# Mutating a minibinder against phosphoglycolate phosphatase

The target is a bacterial phosphoglycolate phosphatase: MSDTTRQTVKIIAFDCDGVLFDTDDANRAYYNRILVNMGLPEMTDAQFSYVQMHTVNDSLAFLCGADGLDRAQALRKGLGYGPFIRHMKKAPGLEDLLDRLYNRVHTAIATNRSNTMNRVLAEHGLADRFEMVVTALDVMRPKPAPEQLLKILDRFGAAPSEMIYIGDSELDERAATSAQVPFIAYNNPALKADFHAPDMRAVGTILDRFSLAGRTGE

The starting design is a 66-residue minibinder: NKREVVQAMIADGSITREEVAAAVEEVFGDEPQFLAAYRRHAAKARTPEEAREAFMSLYDVVRNSP

Structure prediction before any mutation:
């Protein structure tokens, strides 16, 4: 703690959902649109709590029953997530943090989102704020496997200790552990992590403990 | 279900190249980013098991990614 030499960090990597964005309103609208198209009532609060903790497939099985799952998946596929991106809310203080990191470190995203990630960034004015975006489509095994984090490390020629990963889920915790990457648990005190941050201001305070020394592009 | 049938056929080597192509098109055909991802992963596959993993991994992504 009282070491006069700070550990060097070259990369700050972020999960998307639950970190860069609050997705509660968007996910509620998304599942409710699928239910309405199925001829079912909108979710109760208890049902919404369930879907926030489970995969899309398990959530649709829960909401629509085993007999309705395939039809719900087909409706979901035709609908897409695009119409709901406007309901996503940037984390408070995110842009201020990104401004502080500008030209000091590499910034990256590691997300289990797939085909909508670029549109999410563009619609929320974050296009070009991240040097690398690794989606579930860019790797064979998404989180909880370490592949997305390893891909980021390889791209910038960095050791695992030179990246900090910020995530909010057990999937993020497991990926960071497996990659041996320092982990900040964002707004989730139940996770095992090197640091805990309830918000982006706290992330900034944690990052002040490090020497931020990413190389700018050559 | 189709996922389990394709998985079993790839594992035991009973599926032809044409049957894999048909299954890929059926599952991913109207989603160009998913088709492109499948092709990238499958091009790296050295064994039938790796080809099966490429298909099944992306099938899971399709079913679970918002």
């Amino acid at each position: 703690m009282s070491d006069t030499t700070r550990q060097t960090v070259k990369i700050i990597a972020f999960d998307c959902d639950g970190v860069l964005f609050d997705t509660d309103d968007a996910n509620r609208a998304y599942y409710n649109r699928i239910l309405v198209n199925m001829g079912l009532p909108e979710m109760t609060d208890a049902q919404f709590s369930y879907v926030q903790m489970h995969t899309v497939n398990d959530s649709l099985a829960f909401l629509c029953g085993a007999d309705g799952l395939d039809r719900a998946q087909a409706l979901r596929k035709g609908l897409g997530y695009g119409p709901f991106i406007r309901h996503m809310k940037k984390a408070p203080g995110l842009e201020d943090l990104l401004d502080r990191l500008y030209n000091r470190v590499h910034t990256a995203i590691a997300t289990n989102r797939s085909n909508t990630m670029n549109r999410v960034l563009a619609e929320h004015g974050l296009a070009d704020r991240f040097e690398m975006v690794v989606t579930a489509l860019d790797v064979m095994r998404p989180k909880p496997a370490p592949e997305q984090l390893l891909k980021i490390l390889d791209r910038f020629g960095a050791a695992p200790s030179e990246m900090i990963y910020i995530g909010d889920s057990e999937l993020d915790e497991r990926a960071a552990t497996s990659a041996q990457v320092p982990f900040i648990a964002y707004n989730n005190p139940a996770l095992k992590a090197d640091f805990h941050a309830p918000d982006m201001r706290a992330v900034g305070t944690i990052l002040d403990r490090f020497s931020l020394a990413g190389r700018t592009g050559e | 279900n189709k996922r389990e049938v394709v998985q079993a056929m790839i594992a035991d080597g009973s599926i032809t190249r044409e049957e894999v192509a048909a299954a890929v098109e059926e599952v991913f055909g109207d989603e160009p980013q998913f088709l492109a991802a499948y092709r990238r992963h499958a091009a790296k596959a050295r064994t039938p098991e790796e080809a099966r993993e490429a298909f099944m991994s992306l099938y899971d992504v399709v079913r679970n990614s918002p």

The site includes the target's Asn112–Thr116 and Ala136–Met140 stretches, Thr55–Asn57, and the helical residues Gln73, Arg76, Lys77 and Tyr81. The binder meets it with helices 3 and 4, the loop before helix 3 and a short C-terminal tail. Every structure and binding outcome here comes from computation, not experiment.

## Helices 3 and 4 and the tail

Problem: What do Q33D in helix 3 and P66F in the tail do together?

Solution: The modelled interface improves, and both mutations are carried forward. Like the glutamine, binder Asp33 hydrogen-bonds to target Asn115. Where the proline rests against target Tyr81, binder Phe66 also reaches target Asn27, Tyr30 and Val56, and its backbone bonds to target Ser114 and Thr116. This mutant cannot show which mutation is responsible.

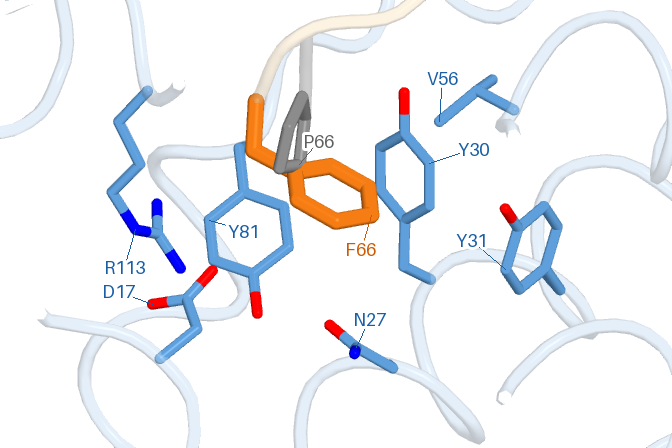
P66F, with the old side chain gray, the new one orange and target residues blue, including Asn27, Tyr30, Val56 and Tyr81. In every panel, a dashed line is a polar contact in that particular model; the text goes by what most predictions agree on, which may be fewer bonds.

Problem: How does D33L fare alongside E53F in helix 4?

Solution: Predicted binding is much weaker. The mutations remove the groups that hydrogen-bond to target Asn115 and form a salt bridge with target Arg141. The mutant cannot be placed reliably, so its contacts are unknown.

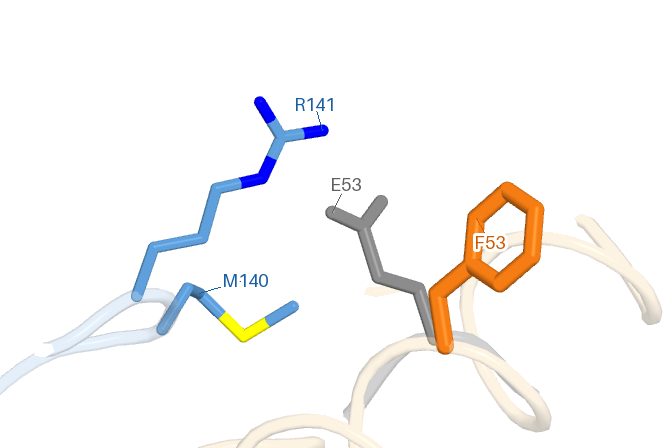
E53F laid onto the earlier design's pose, beside target Met140 and Arg141.

Problem: What follows from V62L in helix 4?

Solution: The mutant is a poorer predicted binder. Either residue bonds to target Arg76 through its backbone, so the local contact offers no explanation. Elsewhere, binder Phe34 leaves target Ser114 and Leu137, perhaps reflecting a shifted fit.

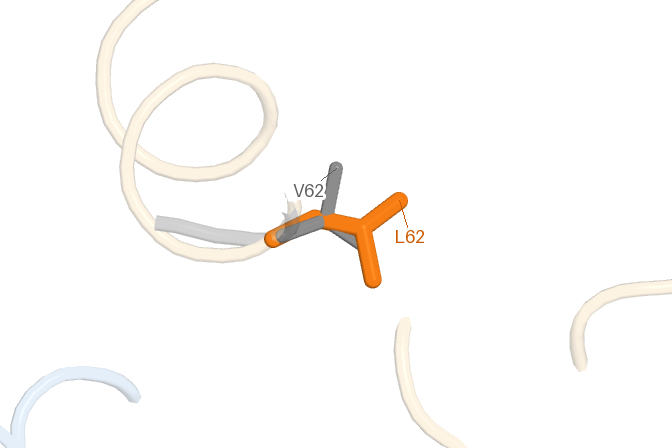
V62L, with no target residue near enough to draw.

Problem: Does S57E suit helix 4?

Solution: The modelled interaction gets weaker. Binder Ser57 hydrogen-bonds to the backbone of target Met140, whereas glutamate only lies against that residue. A short hydroxyl probably fits this spot better than a long, charged side chain.

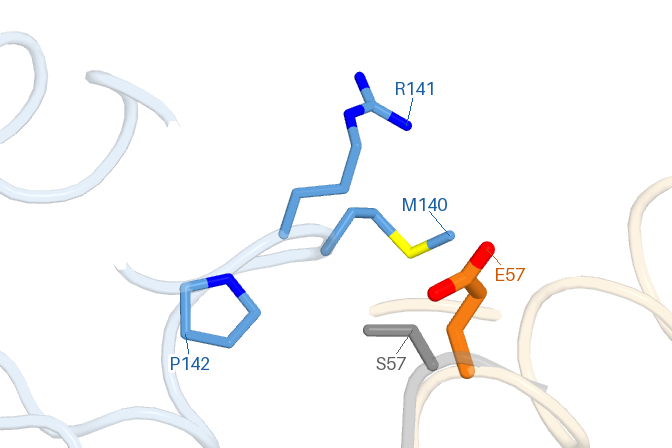
S57E beside target Met140, Arg141 and Pro142.

Problem: One helical turn away, what is the effect of A54Q?

Solution: The modelled interface deteriorates. Alanine and glutamine both contact target Met140, but a polar amide may be a poor partner for the nonpolar methionine.

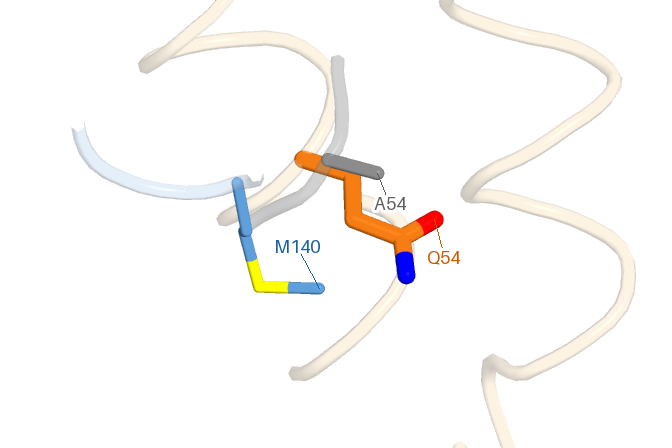
A54Q beside target Met140.

Problem: What happens with S65D in the tail?

Solution: Predicted binding is about the same, and the serine stays. Aspartate keeps the hydrogen bond to target Ser114 and adds salt bridges to target Arg76 and Lys77. However, binder Asp30 loses its own bridge to that lysine, so gains and losses may cancel.

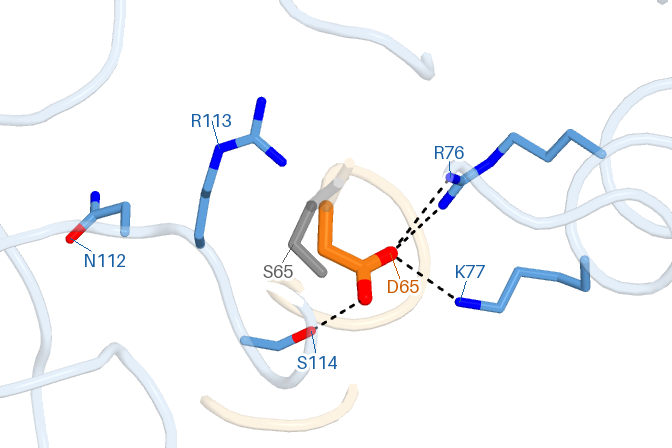
S65D among target Arg76, Lys77, Asn112, Arg113 and Ser114.

Problem: How do R40M in helix 3 and A54S in helix 4 perform as a pair?

Solution: They give a poorer predicted binder. Binder Arg40 hydrogen-bonds to the backbone of target Leu137, while its replacement merely grazes target Asp138. Serine retains little of the alanine's contact with target Met140. Either loss could matter.

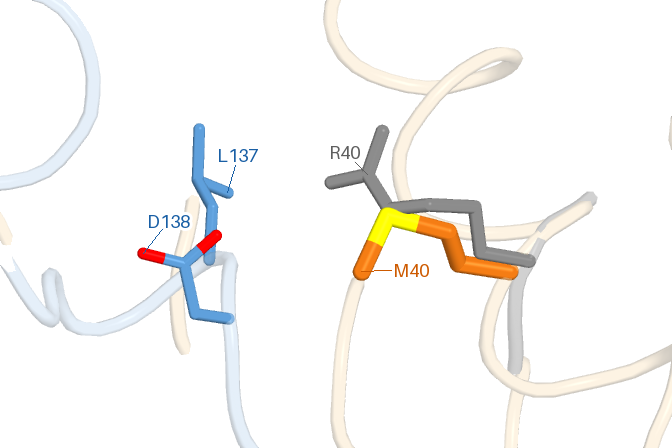
R40M beside target Leu137 and Asp138.

Problem: What does N64Y do at the end of helix 4?

Solution: The modelled interface deteriorates sharply. Binder Asn64 hydrogen-bonds to target Thr55 and the backbone of target Asn57. Tyrosine leans on the latter residue but makes neither bond, suggesting that a bulky ring cannot reproduce the small amide's geometry.

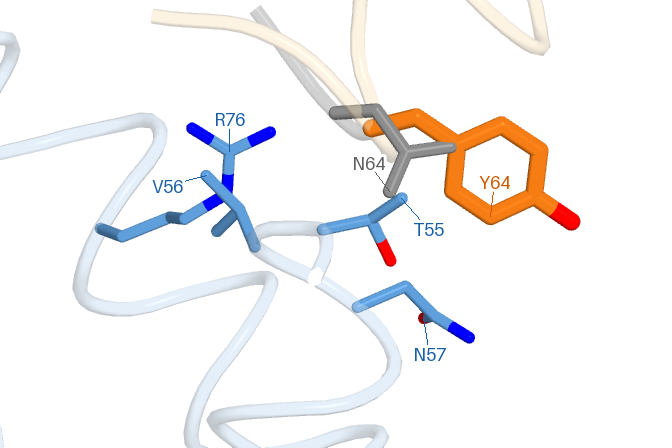
N64Y with target Thr55, Val56, Asn57 and Arg76.

## Around target Met140 and Lys77

Problem: How does the design respond to H41A in helix 3?

Solution: Predicted binding becomes far weaker. Binder His41 hydrogen-bonds to the target backbone at Leu137 and Val139 and nestles against target Val139 and Met140. Alanine makes no lasting contact, presumably because it lacks both the ring's reach and its polar nitrogens.

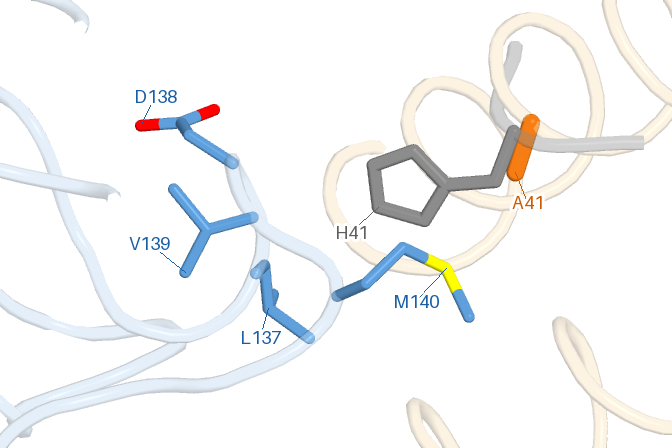
H41A beside target Leu137, Asp138, Val139 and Met140.

Problem: What comes of A54I in helix 4?

Solution: The modelled interaction gets stronger, making this the best design so far. Isoleucine keeps the contact with target Met140, though binder His41 loses its bond to target Val139. Given the glutamine result, the likely advantage is added bulk that is also nonpolar.

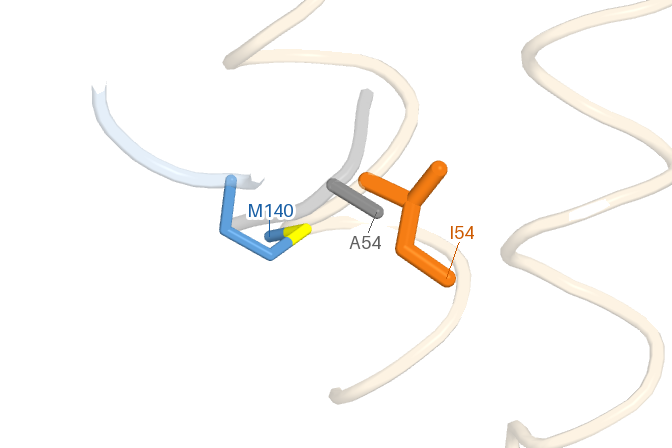
A54I beside target Met140.

Problem: Does E31D matter in the loop before helix 3?

Solution: Yes, predicted binding is weaker. Binder Glu31 lies against target Lys77, and the shorter aspartate forms a salt bridge with it instead. But binder Asp30 loses its bridge, and binder Phe34 parts from target Ser114 and Leu137. The new charge pair seems only to replace an existing one.

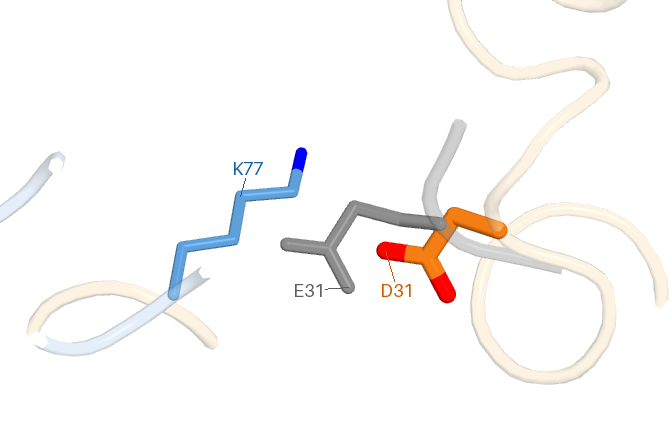
E31D beside target Lys77.

Problem: How does S57R fare in helix 4?

Solution: This mutant is a poorer predicted binder. Arginine touches target Met140 without the serine's hydrogen bond and brings positive charge near target Arg141. Repulsion may contribute, but since glutamate also does worse, the lost bond or extra length is the likelier common cause.

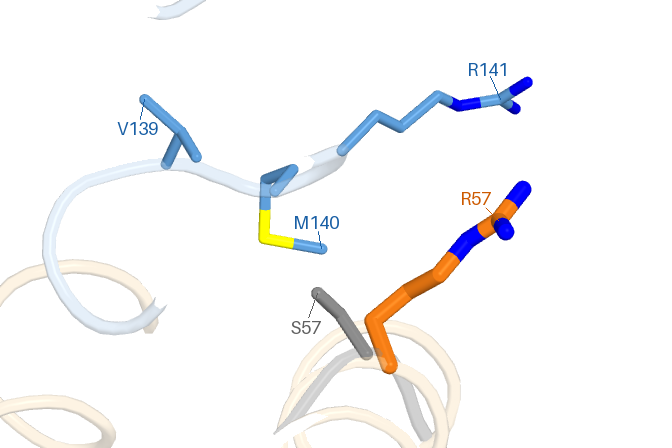
S57R with target Val139, Met140 and Arg141.

Problem: Further along helix 4, what does V61R do?

Solution: The modelled interaction gets much weaker. Binder Val61 sits against target Ala136, and arginine adds hydrogen bonds to the target backbone at Ala136, Val139 and Met140. Among other shifts, binder Asp33 loses target Asn115. Accommodating a long, charged side chain may cost more than the new bonds return.

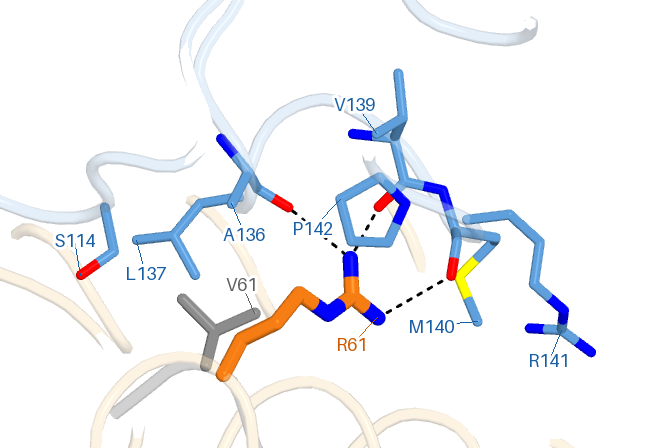
V61R among target residues including Ala136, Val139, Met140 and Pro142.

## Along helix 4 to the C-terminus

Problem: What is the effect of R52G in helix 4?

Solution: The mutant is a better predicted binder and becomes the best design so far. Neither residue contacts the target consistently, although binder Arg63 gains a salt bridge with target Asp70. The effect appears indirect, and the contacts do not reveal how it arises.

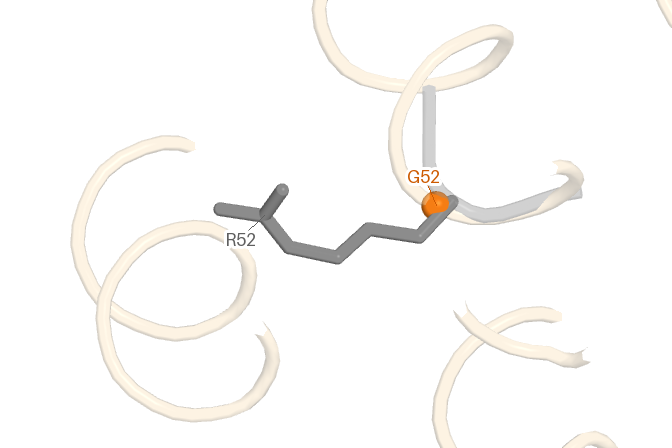
R52G, with no target residue within drawing range.

Problem: What happens when R63D in helix 4 accompanies F66V in the tail?

Solution: The modelled interface deteriorates greatly. Aspartate keeps the arginine's backbone bonds and pairs with target Lys77, but loses the side-chain bond to target Asn57 and the bridge to target Asp70. Valine still touches target Tyr30 and Tyr81 but misses target Asn27, Val56 and Arg113. The two effects cannot be separated here.

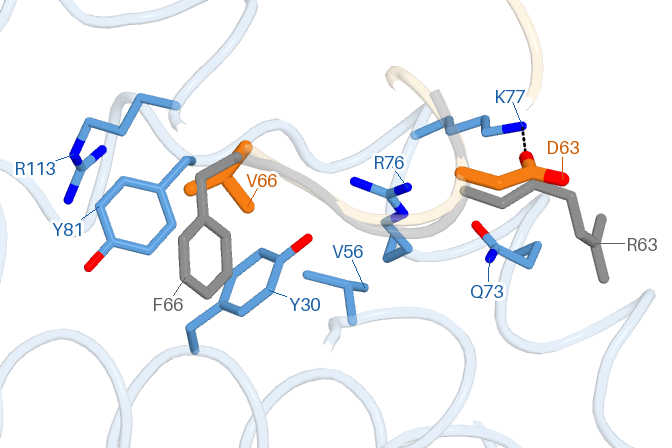
F66V and R63D with target residues including Tyr30, Gln73, Lys77 and Tyr81.

Problem: What does F66P do on its own?

Solution: Predicted binding is essentially unchanged, and phenylalanine stays. Proline touches only target Tyr81 and Arg113, so the ring's wider contacts seem dispensable here. This points toward Q33D in the earlier gain and R63D in the preceding loss, though neither is tested alone.

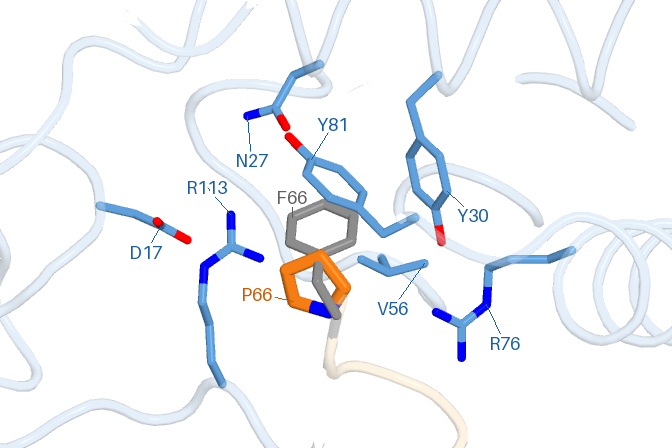
F66P among target residues including Asn27, Tyr30, Tyr81 and Arg113.

Problem: How does E53L in helix 4 compare with the best design so far?

Solution: The modelled interaction holds about level, and the mutation is not kept. Glutamate and leucine both merely brush target Met140. The acid appears unnecessary in this design, hinting that the D33L and E53F mutant suffers from losing the aspartate or adding the ring.

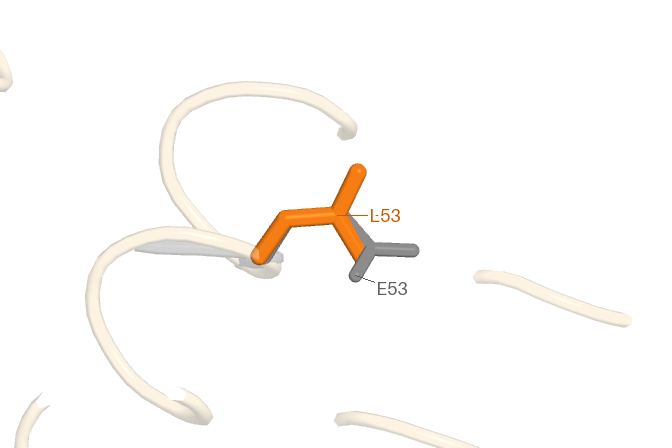
E53L, with no target residue close enough to show.

## The whole interface

The best design overall carries Q33D, R52G, A54I and P66F and is a far better predicted binder than the start: NKREVVQAMIADGSITREEVAAAVEEVFGDEPDFLAAYRRHAAKARTPEEAGEIFMSLYDVVRNSF

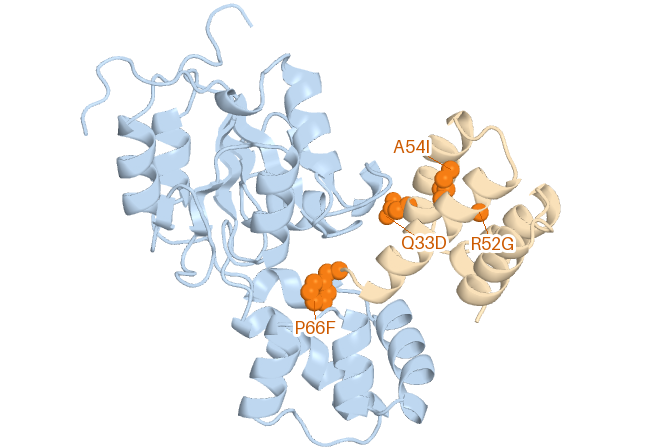
The final complex, with the target pale blue, the binder pale orange and side chains that differ from the start as orange spheres.

Along the target's Ala136–Met140 stretch, the predictions favor binder His41 and Ser57 for hydrogen bonds to the backbone, with nonpolar Ile54 and compact Val61 on the binder for packing. Near target Thr55, they favor the small amide of binder Asn64. Among single mutations, those at binder positions 41, 61 and 64 cost the most.

The predictions also prefer glutamate to aspartate at binder position 31 and, for unclear reasons, glycine to arginine at 52. Support for binder Asp33 and Arg63 rests on paired mutations. There is more latitude in the binder at 53 (glutamate or leucine), 65 (serine or aspartate) and 66 (phenylalanine or proline).

On the same computed evidence, a binder should avoid long, charged side chains at 57 and 61, a polar one at 54, a bulky ring at 64 and truncation at 41. An added salt bridge to target Lys77 brings no predicted gain in mutants that lose the one from binder Asp30.